User: The target is a DUF6504 domain-containing protein from Candidatus Hakubella thermalkaliphila.

Target sequence: MSKLYHEPIEVEFTKDGFRSFRWRGNYYRIQRVCGLWRERHGWWAQEGEVERLHLRVEAHNQGIYDLYRDRTKGRWYLERIWD

Starting antibody Fv, numbered sequentially along each chain: VH: DVQLQESGPSLVKPSQTLSLTCSVTGDSDIFDPWSWIRKFPGNRLEYMGYVFLSSITFYNPSLKSRISITRDTSKNQYYLDLNSVTTEDTATYYCANSLLDYWGQGTLVTVSA VL: DIVLTQSPATLSVTPGNSVSLSCRASQSVGSNLHWYQQKSHESPRLLIKYASTRHSGIPSRFSGSGSGTDFTLSINSVETEDFGMYFCQQSSTQLWTFGGGTKLEIK

Modelled complex:
Amino acid sequence: MSKLYHEPIEVEFTKDGFRSFRWRGNYYRIQRVCGLWRERHGWWAQEGEVERLHLRVEAHNQGIYDLYRDRTKGRWYLERIWD
Amino acid sequence: DVQLQESGPSLVKPSQTLSLTCSVTGDSDIFDPWSWIRKFPGNRLEYMGYVFLSSITFYNPSLKSRISITRDTSKNQYYLDLNSVTTEDTATYYCANSLLDYWGQGTLVTVSA
Amino acid sequence: DIVLTQSPATLSVTPGNSVSLSCRASQSVGSNLHWYQQKSHESPRLLIKYASTRHSGIPSRFSGSGSGTDFTLSINSVETEDFGMYFCQQSSTQLWTFGGGTKLEIK
């Protein structure tokens, strides 16, 4: 089961990779990146088609989170939380 | 656009480490993964893995204990190291950028005694 | 691992005729299925991304269709430069996999 969001997050990268993200005031330390993929987005929208870079991460709390980056603005979002 | 070129030895002896370099020119997104793929005799393609940013990696489980993919951002180069090779590692090796939109020309590596 | 099974293994065609190449996935990949062409002595070239979207610069005689587990690459009016290997590739899981390929050759 999963819950969908699409809300902006603040991300922290270090020289060693993706350290953490913050969502709704909560801090999520990334333990590992479980997956990386692209998906086509906005082919149906007036703004035109863009590709998103998606990441599935496991956080310190053992939670699984799907995040994505909008290549146009360079912003990061929380897409999905998995149970 | 991005241009990729593989380089390294064409012949490696069994039990040695196969080391290849991917040299990259042109514009690339820092959030694009850098991949290695190989094509065996008989036209079978195998995804080997990627490096993303400076240290986030994924390796094909069939290669996990033998493979290392690294980058040198100052030289715009990406590296493949494959340890303890056997003749079954004979293949054409490709580097690719992004999610396989851009490929290098490939380099044939033969593992033979 | 997601296994992609391509058929036929070899397809012989007279230039000017149309063909369809099949790729079947062992589990659903949604629309995360891509097609590549590889001619002799060349690197793979992306033709179709996300099942049906032609990559930039690809002639309109190439088209893709399907979703889930069944995918088709169609080549309308095959030209002599189209002969070579065709591979499907899925990106729905972290371990990307390729099909075994279809060789398109002159009849």

All structures and binding outcomes here are predictions, not measurements.

What do light-chain S31T and W96Y do in round 1?

Advisor: The variant scores level with the starting design, which remains the reference. Originally, Ser31 in CDR-L1 has no steady contact and Trp96 in CDR-L3 only grazes the target's Leu36. The variant cannot be placed reliably, so its contacts are unknown.

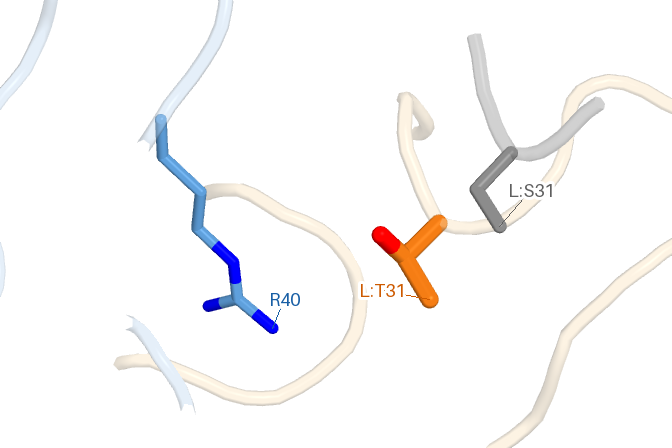
Light-chain S31T with the target's Arg40, showing the old side chain in gray, the new in orange and the target in blue. Throughout, dashed lines are the polar contacts of just the one model drawn; some don't hold up in repeat predictions, and the text doesn't count them.

User: Round 2 pairs heavy-chain F52W with light-chain Q94W. What happens?

Advisor: A weaker binder is expected. Phe52 in CDR-H2 rests against the target's Leu36, Leu53 and Leu55, while Gln94 in CDR-L3 hydrogen-bonds to the target's Gly35 backbone. Either tryptophan might fit poorly, but no dependable pose shows how.

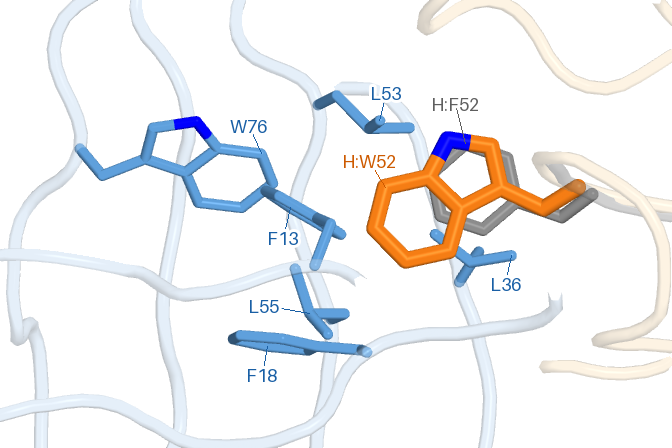
Heavy-chain F52W with the target's Leu36, Leu53 and Leu55.

User: And heavy-chain D29Y with light-chain N32S in round 3?

Advisor: They score below the reference. Asp29 in CDR-H1 forms salt bridges with the target's Arg69 and Arg71, which neutral tyrosine cannot do. Asn32 in CDR-L1 just brushes the target's Arg38. The lost charge is a plausible cause, though the new pose is uncertain.

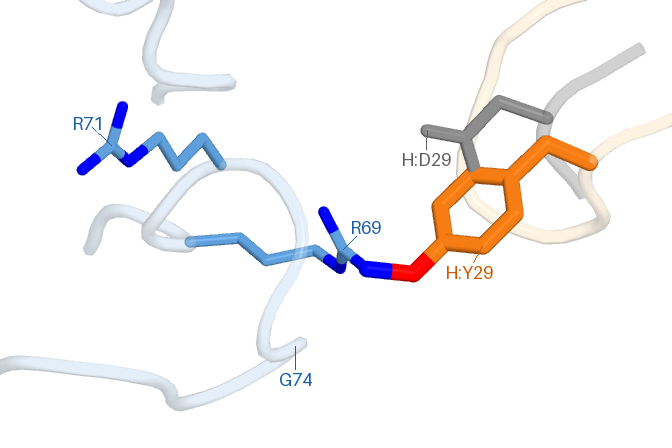
Heavy-chain D29Y with the target's Arg69 and Arg71.

User: How do heavy-chain D29F and F52V fare in round 4?

Advisor: The model makes binding less likely. Phenylalanine removes the charge facing the target's Arg69 and Arg71, and valine offers its leucine patch less surface than Phe52. Either could matter, and the variant has no convincing placement.

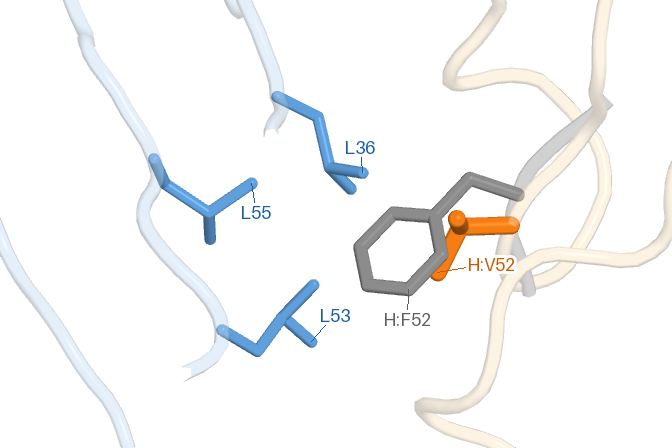
Heavy-chain F52V with the target's Leu36, Leu53 and Leu55.

User: Round 5 tries light-chain S92R and T93I. What is the result?

Advisor: This is expected to be a much stronger binder and becomes the reference. Neither original CDR-L3 residue has a steady contact. Arg92 now lies against the target's Trp37, a pairing that suits arginine's long, flat-ended side chain, while Ile93 makes no steady contact.

Light-chain Asn32 also gains a hydrogen bond to the target's Arg38 backbone, and light-chain Trp96 settles against its Leu36. The light chain seems better seated, though neither substitution can be credited alone.

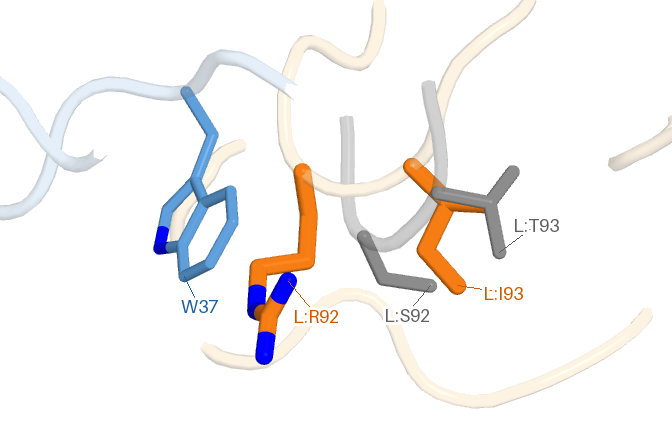
Light-chain S92R and T93I with the target's Trp37.

User: What about heavy-chain Y50R in round 6?

Advisor: It scores far below the reference. Tyr50 in CDR-H2 covers the target's Leu36, and with arginine no reliable pose emerges. A charge probably suits this hydrophobic spot much less than a ring does.

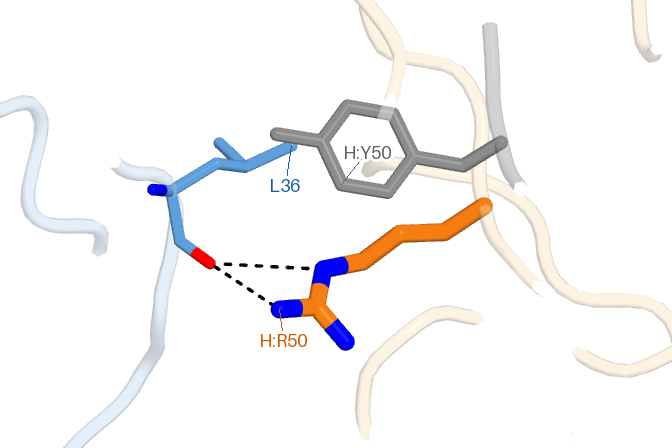
Heavy-chain Y50R with the target's Leu36.

User: Round 7 combines heavy-chain D29F and D32M. How does that go?

Advisor: Binding is far less likely, by the model. In CDR-H1, Asp29 pairs with the target's Arg69 and Arg71, and Asp32 with Arg71. The new pose is unresolved, but hydrophobic replacements would leave those arginines without their acidic partners.

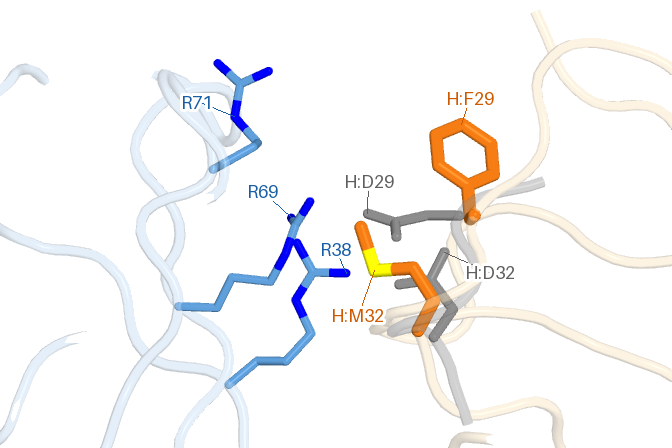
Heavy-chain D29F and D32M with the target's Arg38, Arg69 and Arg71.

User: What does heavy-chain P33I do in round 8?

Advisor: It scores about the same, so the reference stays. Isoleucine takes over this CDR-H1 proline's contact with the target's Leu36, suggesting that either nonpolar side chain serves. Heavy-chain Asp32 loses its salt bridge to the target's Arg71, and heavy-chain Ile56 leaves its Gly17, at little apparent cost.

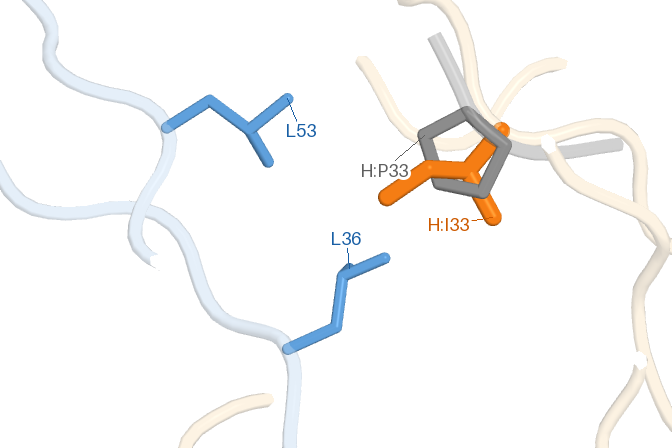
Heavy-chain P33I with the target's Leu36 and Leu53.

User: And heavy-chain S55R with L99Q in round 9?

Advisor: The pair is expected to be a weaker binder. Ser55 in CDR-H2 hydrogen-bonds to the target's backbone at Asp16 and Gly17, whereas arginine only leans on Asp16. In CDR-H3, Gln99 keeps leucine's contact with the target's Arg38 and adds a hydrogen bond to Glu51. However, light-chain Asn32 and Arg92 lose their holds on the target's Arg38 and Trp37, which may outweigh the gains.

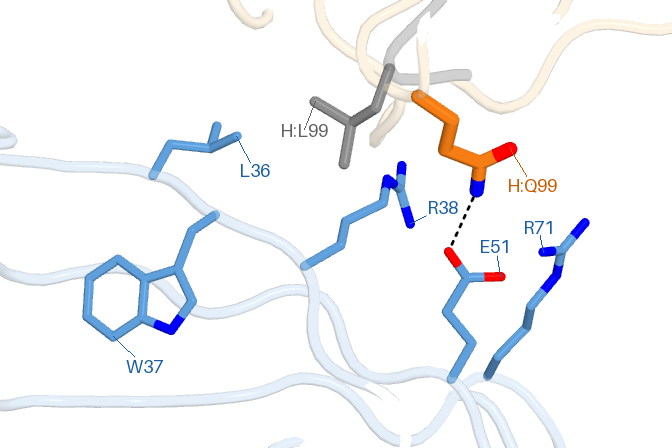
Heavy-chain L99Q with the target's Arg38 and Glu51.

User: Round 10 brings heavy-chain F31I and light-chain Y50R. What follows?

Advisor: The variant scores far below the reference. Phe31 in CDR-H1 nestles against the target's Phe13, Arg69 and Trp76. Light-chain Tyr50 in CDR-L2 lies along the target's Arg38, Glu39, Arg40 and Glu51, hydrogen-bonding to Arg38 and Glu51. Both rings are gone, and without a trustworthy pose their roles cannot be separated.

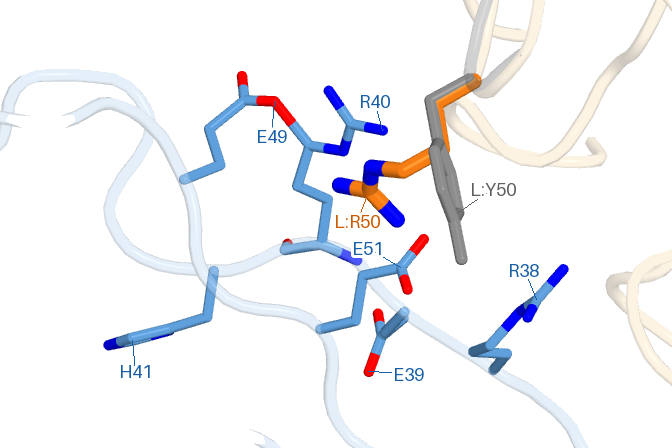
Light-chain Y50R, overlaid on the reference pose, with the target's Arg38, Glu39, Arg40 and Glu51.

User: What about heavy-chain L53G and light-chain Y50K in round 11?

Advisor: A much weaker binder is predicted, with no settled pose. Glycine removes the CDR-H2 side chain touching the target's Phe13. Lysine, like arginine before it, replaces the light-chain ring with a positive charge near the target's Arg38 and Arg40. Repulsion is possible, but neither round isolates it.

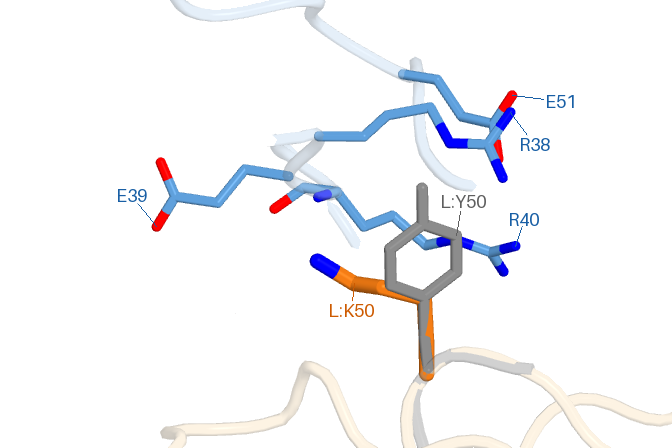
Light-chain Y50K, overlaid on the reference pose, with the target's Arg38, Arg40 and Glu51.

User: How does heavy-chain L99Y do in round 12?

Advisor: It is less likely to bind, by the model. Tyrosine keeps leucine's contact with the target's Arg38 and reaches Glu51 and Arg71. Heavy-chain Asp101 replaces Asp32 as the partner of that Arg71, and light-chain Asn32 loses its backbone hydrogen bond. The ring seems to gain contacts by disturbing its neighbors.

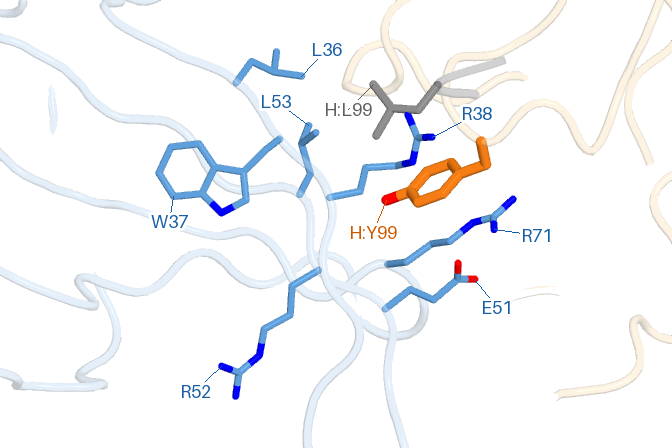
Heavy-chain L99Y with the target's Arg38, Glu51 and Arg71.

User: Round 13 tries light-chain W96Y alone. What happens?

Advisor: It scores above the reference and takes its place. Where tryptophan rests on the target's Leu36, tyrosine hydrogen-bonds to that residue's backbone. Heavy-chain Leu99 now also reaches the target's Leu36 and Trp37, perhaps because the smaller ring leaves room. This substitution brought no gain alongside S31T in round 1, so its value may depend on the surrounding residues.

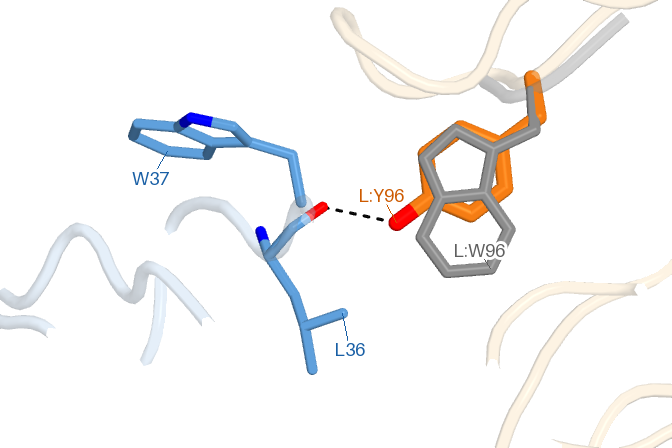
Light-chain W96Y with the target's Leu36 and Trp37.

User: And heavy-chain L99M with light-chain Q94H in round 14?

Advisor: Together they are expected to make a weaker binder. Methionine keeps the target's Arg38 but loses Leu36 and Trp37. Histidine still touches the target's Gly35 but lacks glutamine's hydrogen bond to the Leu36 backbone. Salt bridges also rearrange, and either loss along this strand could contribute.

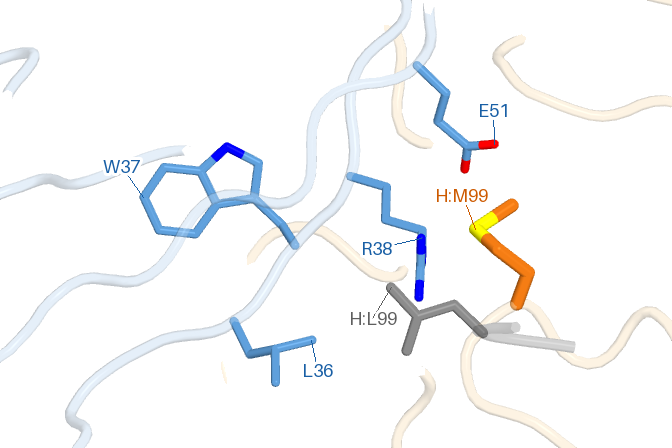
Heavy-chain L99M with the target's Leu36, Trp37 and Arg38.

User: What do heavy-chain L99E and light-chain K49Q do in round 15?

Advisor: By the model, they make binding much less likely. Glutamate puts a charge where leucine meets the target's Leu36, Trp37 and Arg38. Glutamine removes framework Lys49's salt bridge to the target's Glu51, along with its like-charge approach to Arg38. No clear pose indicates which matters more.

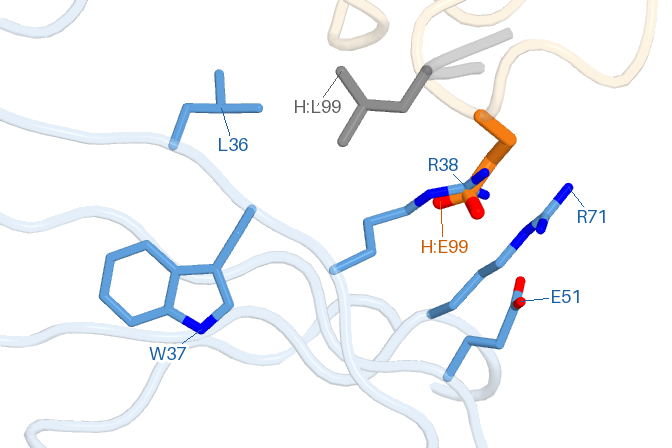
Heavy-chain L99E, overlaid on the reference pose, with the target's Leu36, Trp37 and Arg38.

User: Round 16 combines heavy-chain P33I and S98D. What is the outcome?

Advisor: It scores below the reference. Ile33 keeps contact with the target's Leu36, and Asp98 in CDR-H3 trades a backbone hydrogen bond to the target's Arg38 for a salt bridge. Meanwhile, heavy-chain Phe31 leaves the target's Phe13 and Arg69, and heavy-chain Asp32 replaces Asp29 at that arginine. P33I was neutral on an earlier reference, so suspicion falls tentatively on Asp98.

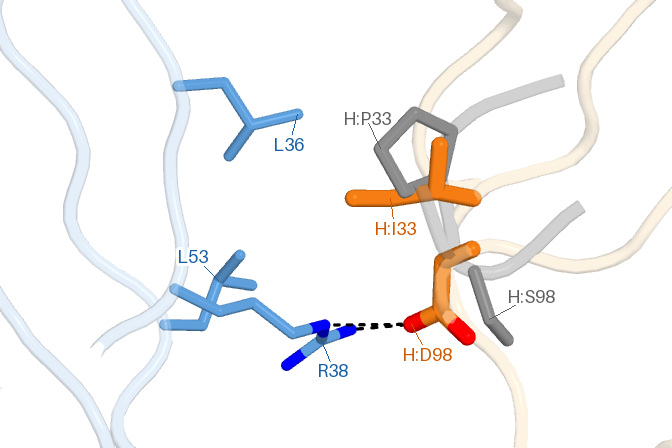
Heavy-chain P33I and S98D with the target's Leu36, Arg38 and Leu53.

User: How about heavy-chain I30R and light-chain S91N in round 17?

Advisor: A stronger binder is expected, and this becomes the reference. In CDR-H1, Ile30 has no steady contact, while arginine skims the target's Phe13 and Thr14. In CDR-L3, Ser91 grazes the target's Trp37 and Arg38, and asparagine its Leu36 and Trp37. Such faint contacts do not explain the gain.

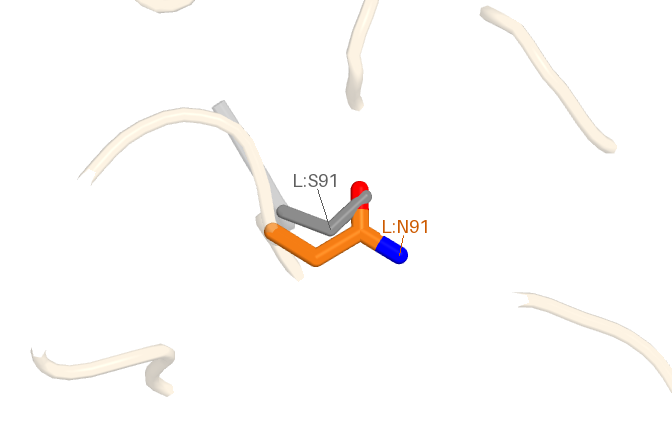
Close-up of light-chain S91N.

User: And heavy-chain S98D with light-chain L95N in round 18?

Advisor: The pair scores far below the reference. Ser98 has no steady contact here, and aspartate again forms a salt bridge with the target's Arg38. Neither leucine nor asparagine at CDR-L3 position 95 engages the target steadily. Heavy-chain Leu99 loses the target's Leu36 and Trp37, so the salt bridge may come at the expense of packing, although L95N could also be responsible.

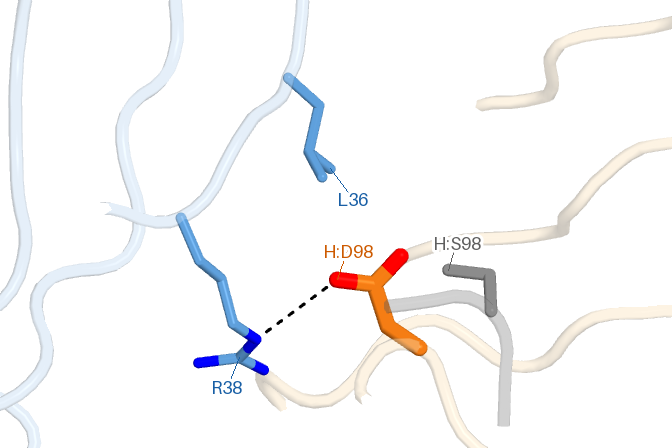
Heavy-chain S98D with the target's Leu36 and Arg38.

User: Which design comes out best?

Advisor: The round 17 design, carrying heavy-chain I30R and light-chain S91N, S92R, T93I and W96Y. It is expected to be a much stronger binder than the start, with moderate confidence in the modelled interface.

Its sequence is: VH: DVQLQESGPSLVKPSQTLSLTCSVTGDSDRFDPWSWIRKFPGNRLEYMGYVFLSSITFYNPSLKSRISITRDTSKNQYYLDLNSVTTEDTATYYCANSLLDYWGQGTLVTVSA VL: DIVLTQSPATLSVTPGNSVSLSCRASQSVGSNLHWYQQKSHESPRLLIKYASTRHSGIPSRFSGSGSGTDFTLSINSVETEDFGMYFCQQNRIQLYTFGGGTKLEIK

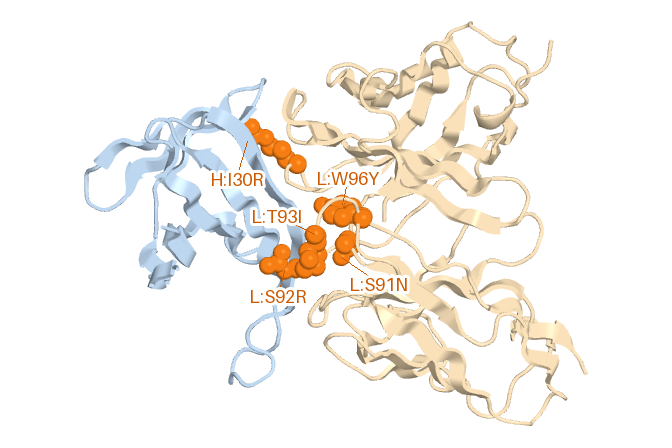
The whole complex, with the target in pale blue, the binder in pale orange and side chains that differ from the start as orange spheres.

User: What does this target want from a binder?

Advisor: The predictions favor a close fit along the target's Leu36, Trp37 and Arg38. Heavy-chain Tyr50 and Phe52 supply rings against Leu36, position 33 tolerates proline or isoleucine, and Leu99 spans that whole stretch. Light-chain Arg92 lies on the target's Trp37, while light-chain Tyr96 and Asn32 hydrogen-bond to the strand's backbone.

Around that core, they favor heavy-chain Phe31 against the target's Phe13 and Trp76, acidic heavy-chain Asp29 and Asp32 facing its arginines, and light-chain Tyr50 beside its Glu39, Arg40 and Glu51.

They disfavor a positive charge at either Tyr50, hydrophobic replacements for those aspartates, aspartate at heavy-chain 98, and the tested replacements for heavy-chain Phe52 and Leu99, though most of this evidence comes from paired substitutions. An added contact seems to offer little when it unsettles the existing fit.